# Designing a minibinder against a Gryllus longicercus odorant binding protein

The binder covers a mostly helical surface of the odorant binding protein from Gryllus longicercus, where aliphatic and aromatic side chains lie among charged and polar ones. It is an 87-residue minibinder with three helices, and its second helix makes most of the starting contacts.

Target sequence: MEYYTAVLLAVLFVAVYSGTQRDVKYSVDIGVVFLQECKKQFPGAEPKDIQLYSASNDTKCFLHCYFEKKGIMTGHTAHEDTVMKFINPDGRRKFIDENKWRKDVRNCVTISKRDCVCDTAHVYYLCVLESISRNEKVQRNNSTT

Starting binder sequence: NPEFQRRLRLIRRKIRRLIRELARRSDLSRAEIIERVQILVEADVRPNLFLLLFSNVDRPKSELREIAEEFMDRVEEIIEEEVDEIL

All structures here are computed, and each effect on binding is a judgment drawn from the predicted interface, not a measurement. Each variant is built on the best design so far, the incumbent, and compared with it.

## Leu18 to Tyr, Arg25 to Tyr and Leu64 to Glu

The binder's Leu18 and Arg25 only graze target Arg140 and Ser143, respectively, while Leu64 in helix 3 rests against target Val32 and Gln36. Together, the substitutions are predicted to impair binding severely. The variant has no reliable pose, so its contacts cannot be read. A charge beside Val32 may be costly, but no single substitution can be blamed.

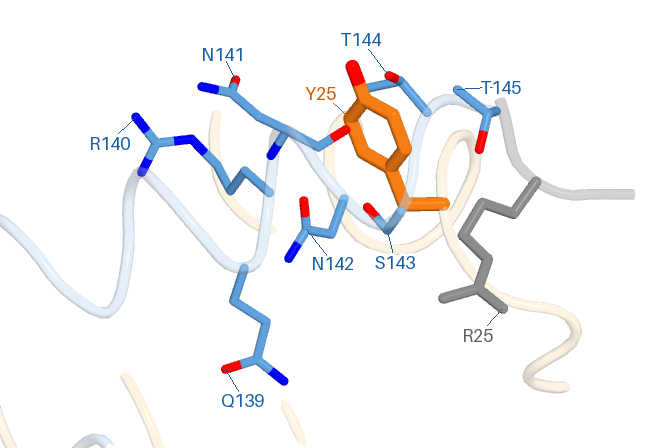
Arg25 to Tyr is overlaid on the earlier pose, with the old side chain gray, the new one orange and target Gln139 through Thr145 blue. Only one of the repeated predictions is pictured each time, with dashes for its possible hydrogen bonds; the description keeps to bonds found in a majority of the models.

## Gln38 to Arg

Gln38, in binder helix 2, has no consistent contact with the target. With arginine, the modelled interaction gets stronger, and this variant becomes the incumbent. Arg38 also lacks a steady partner, so the contacts do not explain the gain.

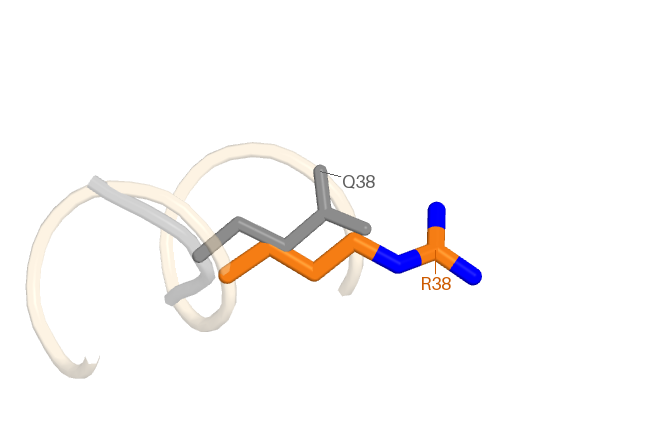
Gln38 to Arg is shown with no target residue near enough to draw.

## Arg46 to Met

In helix 2, the binder's Arg46 lies against target Phe86. Methionine makes the modelled interaction much weaker. Met46 contacts target Leu9 and Phe13, outside the original site, so the loss may reflect an altered arrangement of the complex more than a local misfit.

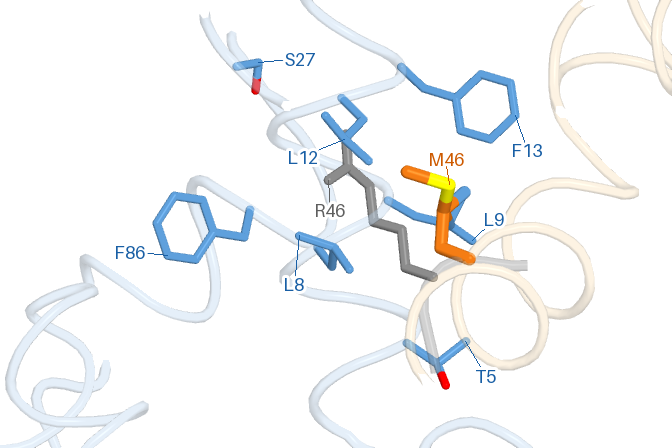
Arg46 to Met appears with target residues including Leu9, Phe13 and Phe86.

## Arg59 to Tyr

Arg59, in the binder loop between helices 2 and 3, forms a backbone hydrogen bond to target Gln36. Tyrosine is predicted to impair binding greatly. No dependable pose emerges. Since the original bond uses the backbone, a disturbed loop shape is one possible cause.

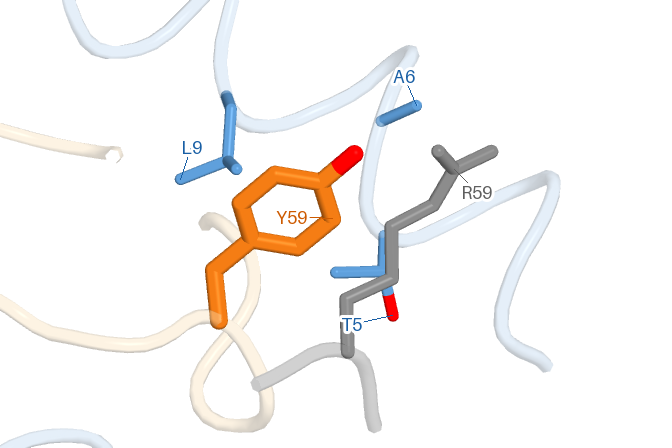
Arg59 to Tyr is drawn with target Thr5, Ala6 and Leu9.

## Val57 to Ser

In the same binder loop, Val57 nestles against target Leu35, Gln36 and Lys39 and makes a backbone hydrogen bond to Gln36. The modelled interaction weakens sharply with serine. Ser57 merely brushes Gln36 and Lys39, although binder Leu51 gains contact with target Ile50. Valine's nonpolar branches probably help seat the loop.

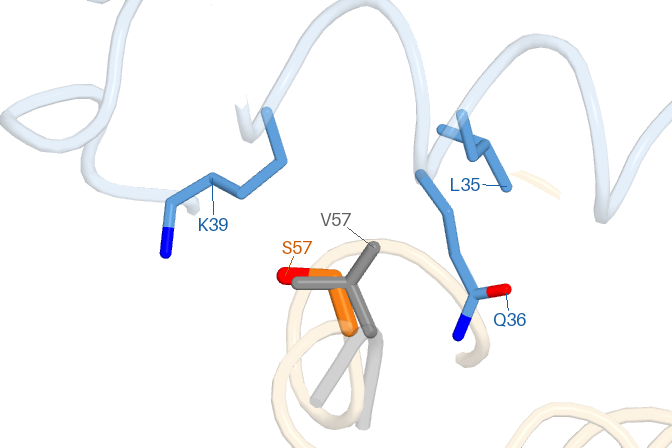
Val57 to Ser is shown with target Leu35, Gln36 and Lys39.

## Pro47 to His

The binder's Pro47, in helix 2, touches target Leu129. Histidine is predicted to improve binding and joins Arg38 in the incumbent. His47 keeps the Leu129 contact and both packs against and hydrogen-bonds to target Tyr125, while binder Phe50 loses touch with target Leu63. A ring with polar nitrogens plausibly suits a neighboring tyrosine, and removing proline may also relax the helix.

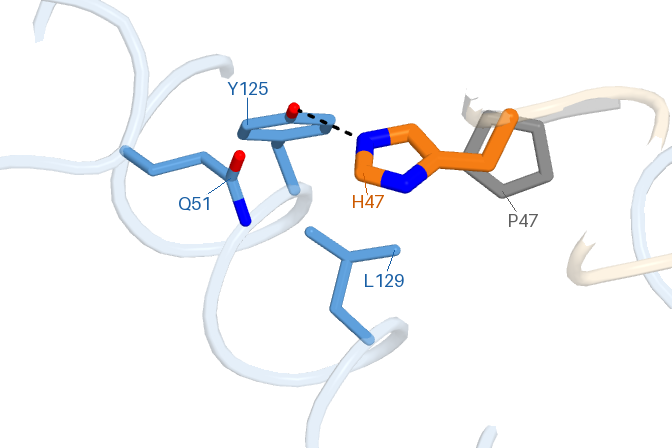
Pro47 to His appears with target Gln51, Tyr125 and Leu129.

## Arg25 to Gln

In the incumbent, the binder's loop residue Arg25 rests on target Ser143. Glutamine leaves predicted binding essentially unchanged and is not kept. Gln25 only skims target Arg140, which suggests that the Ser143 contact contributes little.

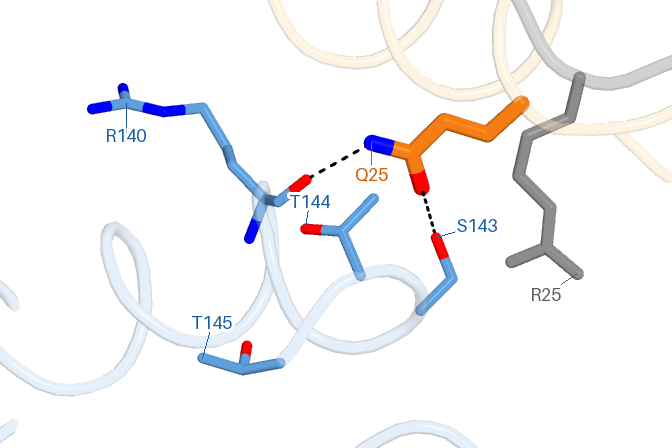
Arg25 to Gln is drawn with target Arg140, Ser143, Thr144 and Thr145.

## Phe50 to Tyr

From binder helix 2, Phe50 reaches among target Leu35, Ile50, Phe62 and Tyr66. Adding a hydroxyl makes the modelled interaction far weaker. Tyr50 has only glancing contacts with target Ser27, Gly31, Leu35, Tyr66 and Lys70, and helix 3 loses contacts with target Val33 and Gln36. The hydrophobic cluster probably lacks either room or a polar partner for the hydroxyl.

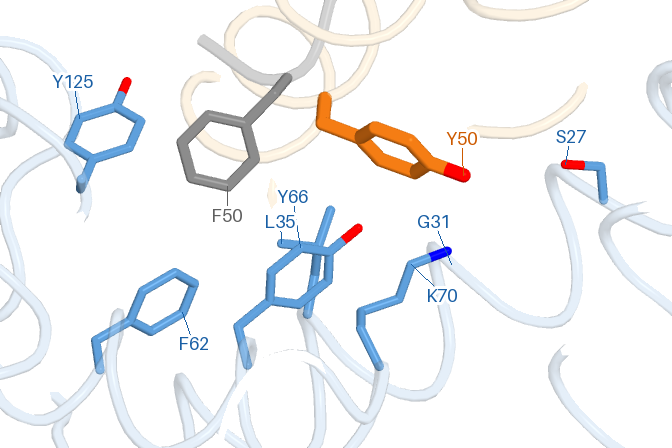
Phe50 to Tyr is shown with target residues including Leu35, Phe62 and Tyr66.

## Phe50 to Leu

The same binder ring, set among target Leu35, Ile50, Phe62 and Tyr66, now gives way to leucine. This is predicted to impair binding heavily. Leu50 retains only Leu35 and Tyr66, and binder Arg36 and Lys61 lose target Phe95 and Val33, respectively. Taken with the tyrosine result, this suggests that the cluster needs phenylalanine's size and shape as well as its nonpolar character.

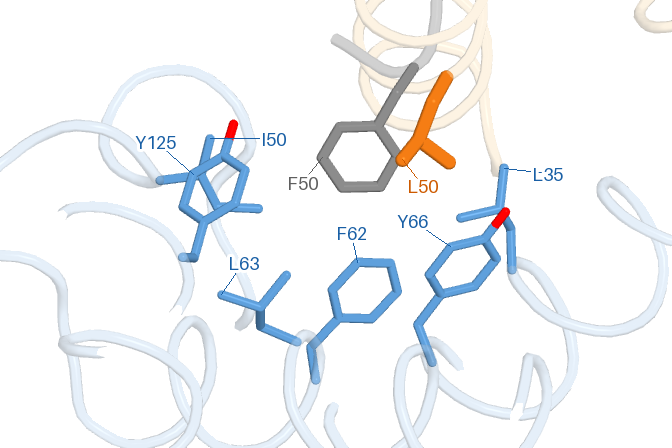
Phe50 to Leu appears with target residues including Leu35, Ile50, Phe62 and Tyr66.

## Lys14 to Arg, Arg25 to Lys and Phe54 to Leu

Lys14 in binder helix 1 forms a salt bridge with target Glu136, and Arg25 touches target Ser143. Phe54 in helix 2 covers target Ala45, Glu46, Pro47, Ile50 and Phe62. With all three replaced, the modelled interaction gets weaker.

Arg14 preserves the salt bridge, and Lys25 hydrogen-bonds to the backbone of target Thr145. Leu54 picks up target Leu35 but gives up Ala45 and Glu46. Among other changes, binder Asp58 gains a salt bridge to target Lys39, while binder Ile39 and Leu40 leave target Phe95. Losing the broad ring is a plausible cause, though this variant does not isolate it.

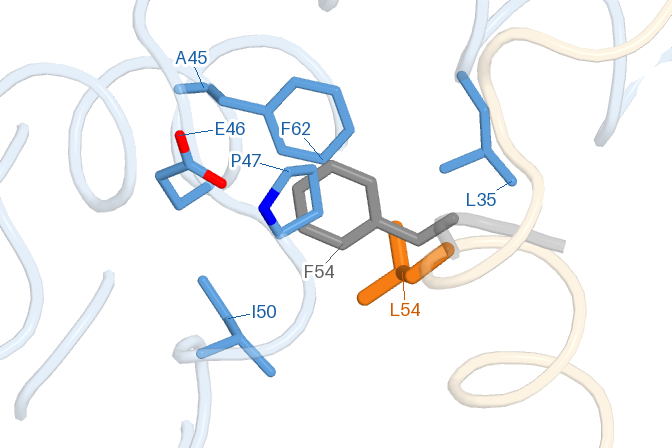
Phe54 to Leu is drawn with target Leu35, Ala45, Glu46, Pro47, Ile50 and Phe62.

## Phe54 to Gln

Here the only binder residue changed is Phe54, which spans target Ala45 through Pro47, Ile50 and Phe62. Predicted binding falls steeply. Gln54 contacts target Leu35, Pro47 and Phe62 and hydrogen-bonds to the Pro47 backbone, but binder Phe50 loses target Ile50 and Phe62. The hydrogen bond apparently cannot replace aromatic packing, which may also hold Phe50 in place.

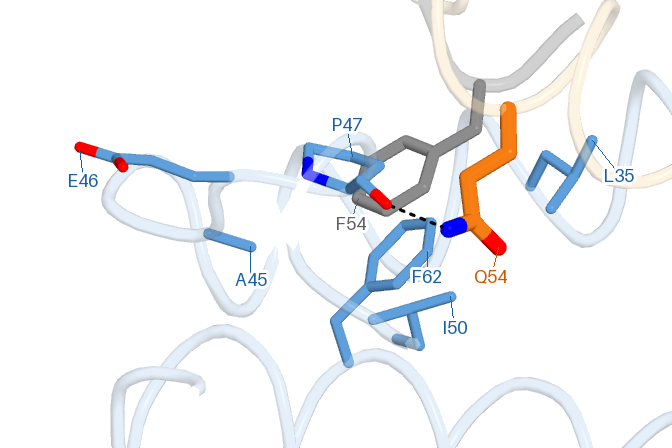
Phe54 to Gln is shown with target residues including Leu35, Pro47 and Phe62.

## Ala43 to Ile

Ala43, in binder helix 2, sits against target Ile132. The modelled interaction is about as strong with isoleucine, so alanine stays. Ile43 additionally reaches target Ile87 and Trp101, but the pose shifts, and binder Arg36 and Phe50 lose target Phe95 and Phe62, respectively. The gains and losses may cancel.

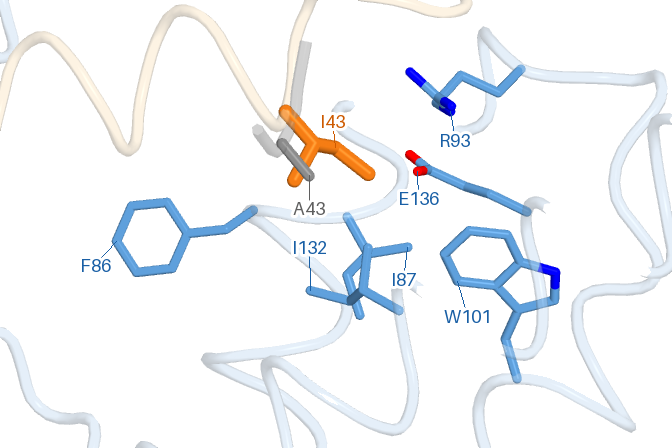
Ala43 to Ile appears with target residues including Ile87, Trp101 and Ile132.

## Leu53 to Lys

The binder's Leu53, in helix 2, leans on target Leu35. Lysine is predicted to impair binding severely. Lys53 forms a salt bridge with target Asp29 and touches Val32 and Leu35, yet the binder moves and helix 3 loses contacts with target Val33 and Gln36. The ion pair probably fails to offset placing a charge beside nonpolar residues.

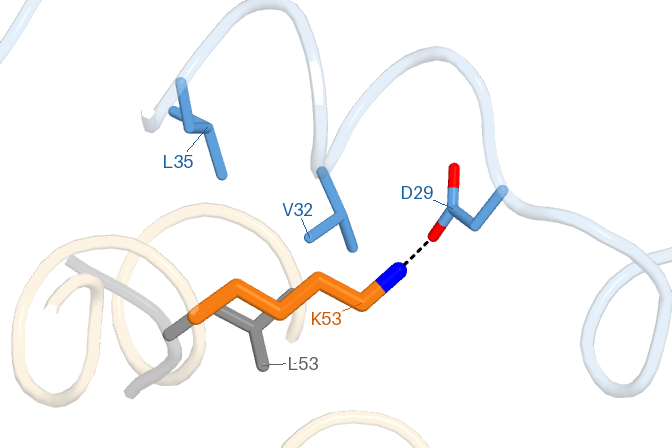
Leu53 to Lys is drawn with target Asp29, Val32 and Leu35.

## Leu40 to Met

Leu40, in binder helix 2, contacts target Phe95. Methionine makes no appreciable difference to predicted binding, and the incumbent stands. Met40 meets the same ring, so the two nonpolar side chains seem interchangeable here.

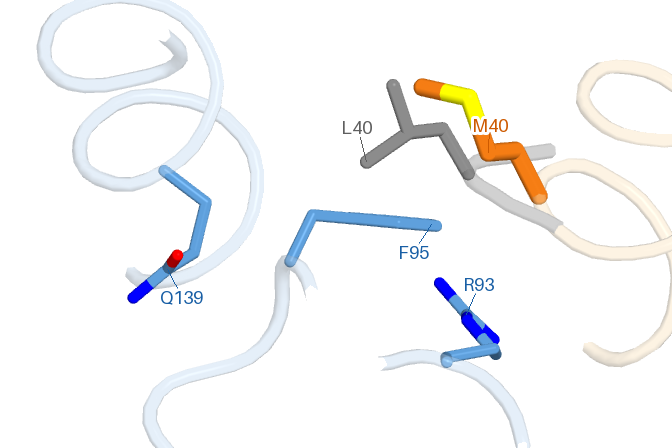
Leu40 to Met is shown with target Arg93, Phe95 and Gln139.

## Leu40 to Ile, Arg46 to Met and Lys61 to Glu

In the incumbent, Leu40 lies on target Phe95, Arg46 only grazes target Phe86, and Lys61 in helix 3 rests on target Val32 and Val33. The combination is predicted to improve binding, and all three substitutions are carried forward.

The pose shifts. Ile40 now meets target Glu136, Gln139 and Arg140, Met46 settles against target Ile30 and Phe86, and Glu61 keeps both valine contacts. In binder helix 1, Arg17 gains a salt bridge to Glu136, and Leu18 and Leu22 pack against Glu136 and Arg140, respectively. Binder Phe50 loses target Phe62, and Leu53 loses target Leu35.

Closer engagement of helix 1 may explain the gain, but no single substitution can be credited. Met46 alone greatly weakens the modelled interaction in an earlier incumbent, so its effect probably depends on the surrounding sequence and pose.

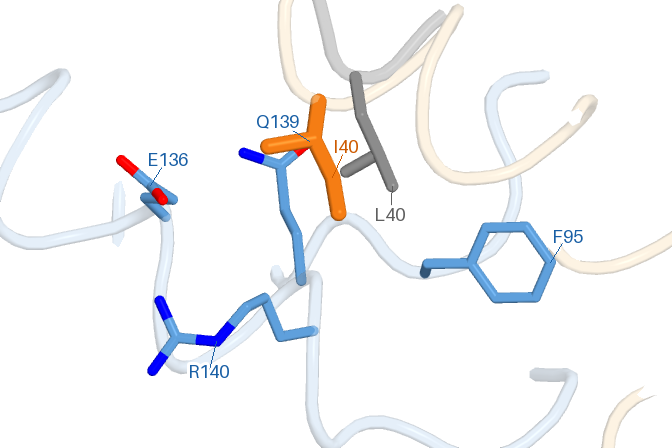
Leu40 to Ile appears with target Phe95, Glu136, Gln139 and Arg140.

## Val41 to Ser

Val41, in binder helix 2, has no persistent target contact. Serine weakens the modelled interaction. Ser41 has no steady partner either, but the new contacts of binder Arg17, Leu18 and Leu22 with target Glu136 and Arg140 disappear. Valine may help position helix 1 from within the binder.

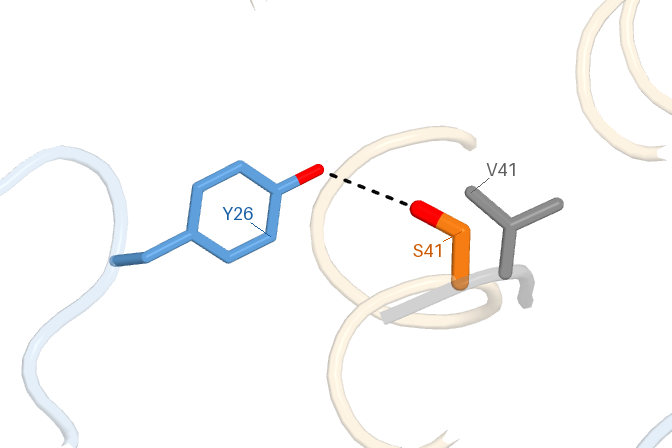
Val41 to Ser is drawn with target Tyr26.

## Ile39 to Val, Leu51 to Asn and Asp58 to Glu

In binder helix 2, Ile39 lies against target Arg93 and Phe95, and Leu51 brushes target Pro47, Ile50, Gln51 and Tyr125. The loop residue Asp58 just reaches target Lys39. Replacing all three makes the modelled interaction much weaker.

In a shifted pose, Val39 adds target Ile96, Asn51 makes only faint contacts, and Glu58 has no steady partner. Binder His47 gains a hydrogen bond to target Gln51, and Leu53 regains target Leu35. These contacts do not explain so large a loss.

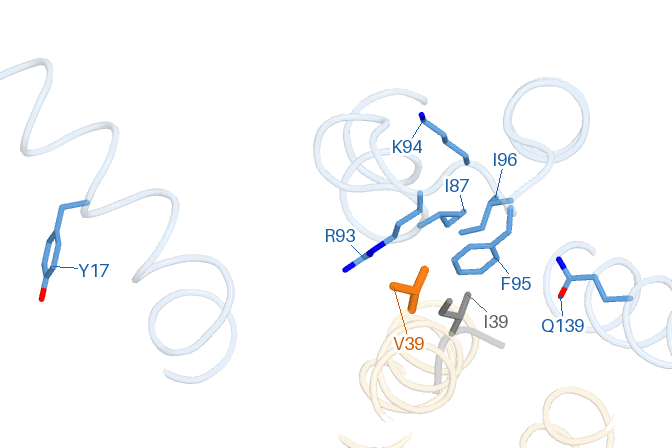
Ile39 to Val is shown with target residues including Arg93, Phe95 and Ile96.

## The resulting design

The best design carries Gln38 to Arg, Leu40 to Ile, Arg46 to Met, Pro47 to His and Lys61 to Glu. It is predicted to bind far better than the starting design, and its interface is modelled with confidence.

Final binder sequence: NPEFQRRLRLIRRKIRRLIRELARRSDLSRAEIIERVRIIVEADVMHNLFLLLFSNVDRPESELREIAEEFMDRVEEIIEEEVDEIL

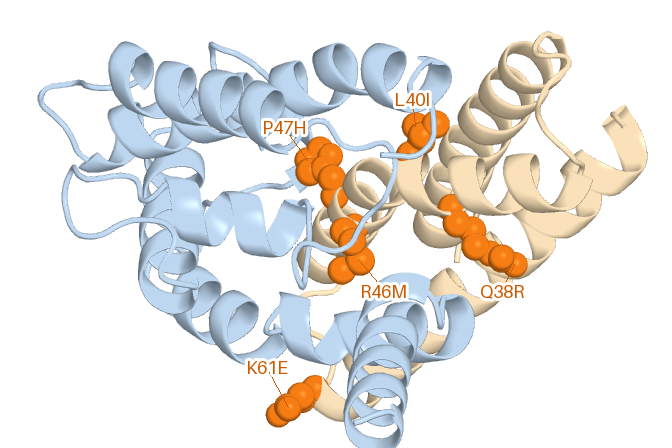
The final complex shows the target in pale blue and the binder in pale orange, with side chains that differ from the start as orange spheres.

## What the predictions favor

The predictions favor a nonpolar center on binder helix 2, with Phe50 against target Leu35, Ile50 and Tyr66, and Phe54 over target Pro47, Ile50 and Phe62. Nonpolar Leu53 and Val57 support it, and the binder loop makes backbone hydrogen bonds to target Gln36. At binder position 47, they prefer histidine, a ring that can hydrogen-bond to target Tyr125. Ile40, Met46 and Glu61 are favored as a set, in a pose that brings helix 1 against target Glu136 and Arg140. Arg38 is favored for no evident reason.

Binder positions 25, 40 and 43 tolerate some variation. The predictions argue against shrinking or hydroxylating Phe50, putting tyrosine at position 59, or placing polar or charged side chains at 53, 54 or 57, even where a new hydrogen bond or salt bridge forms. They also favor keeping Val41 nonpolar, although it makes no steady contact with the target.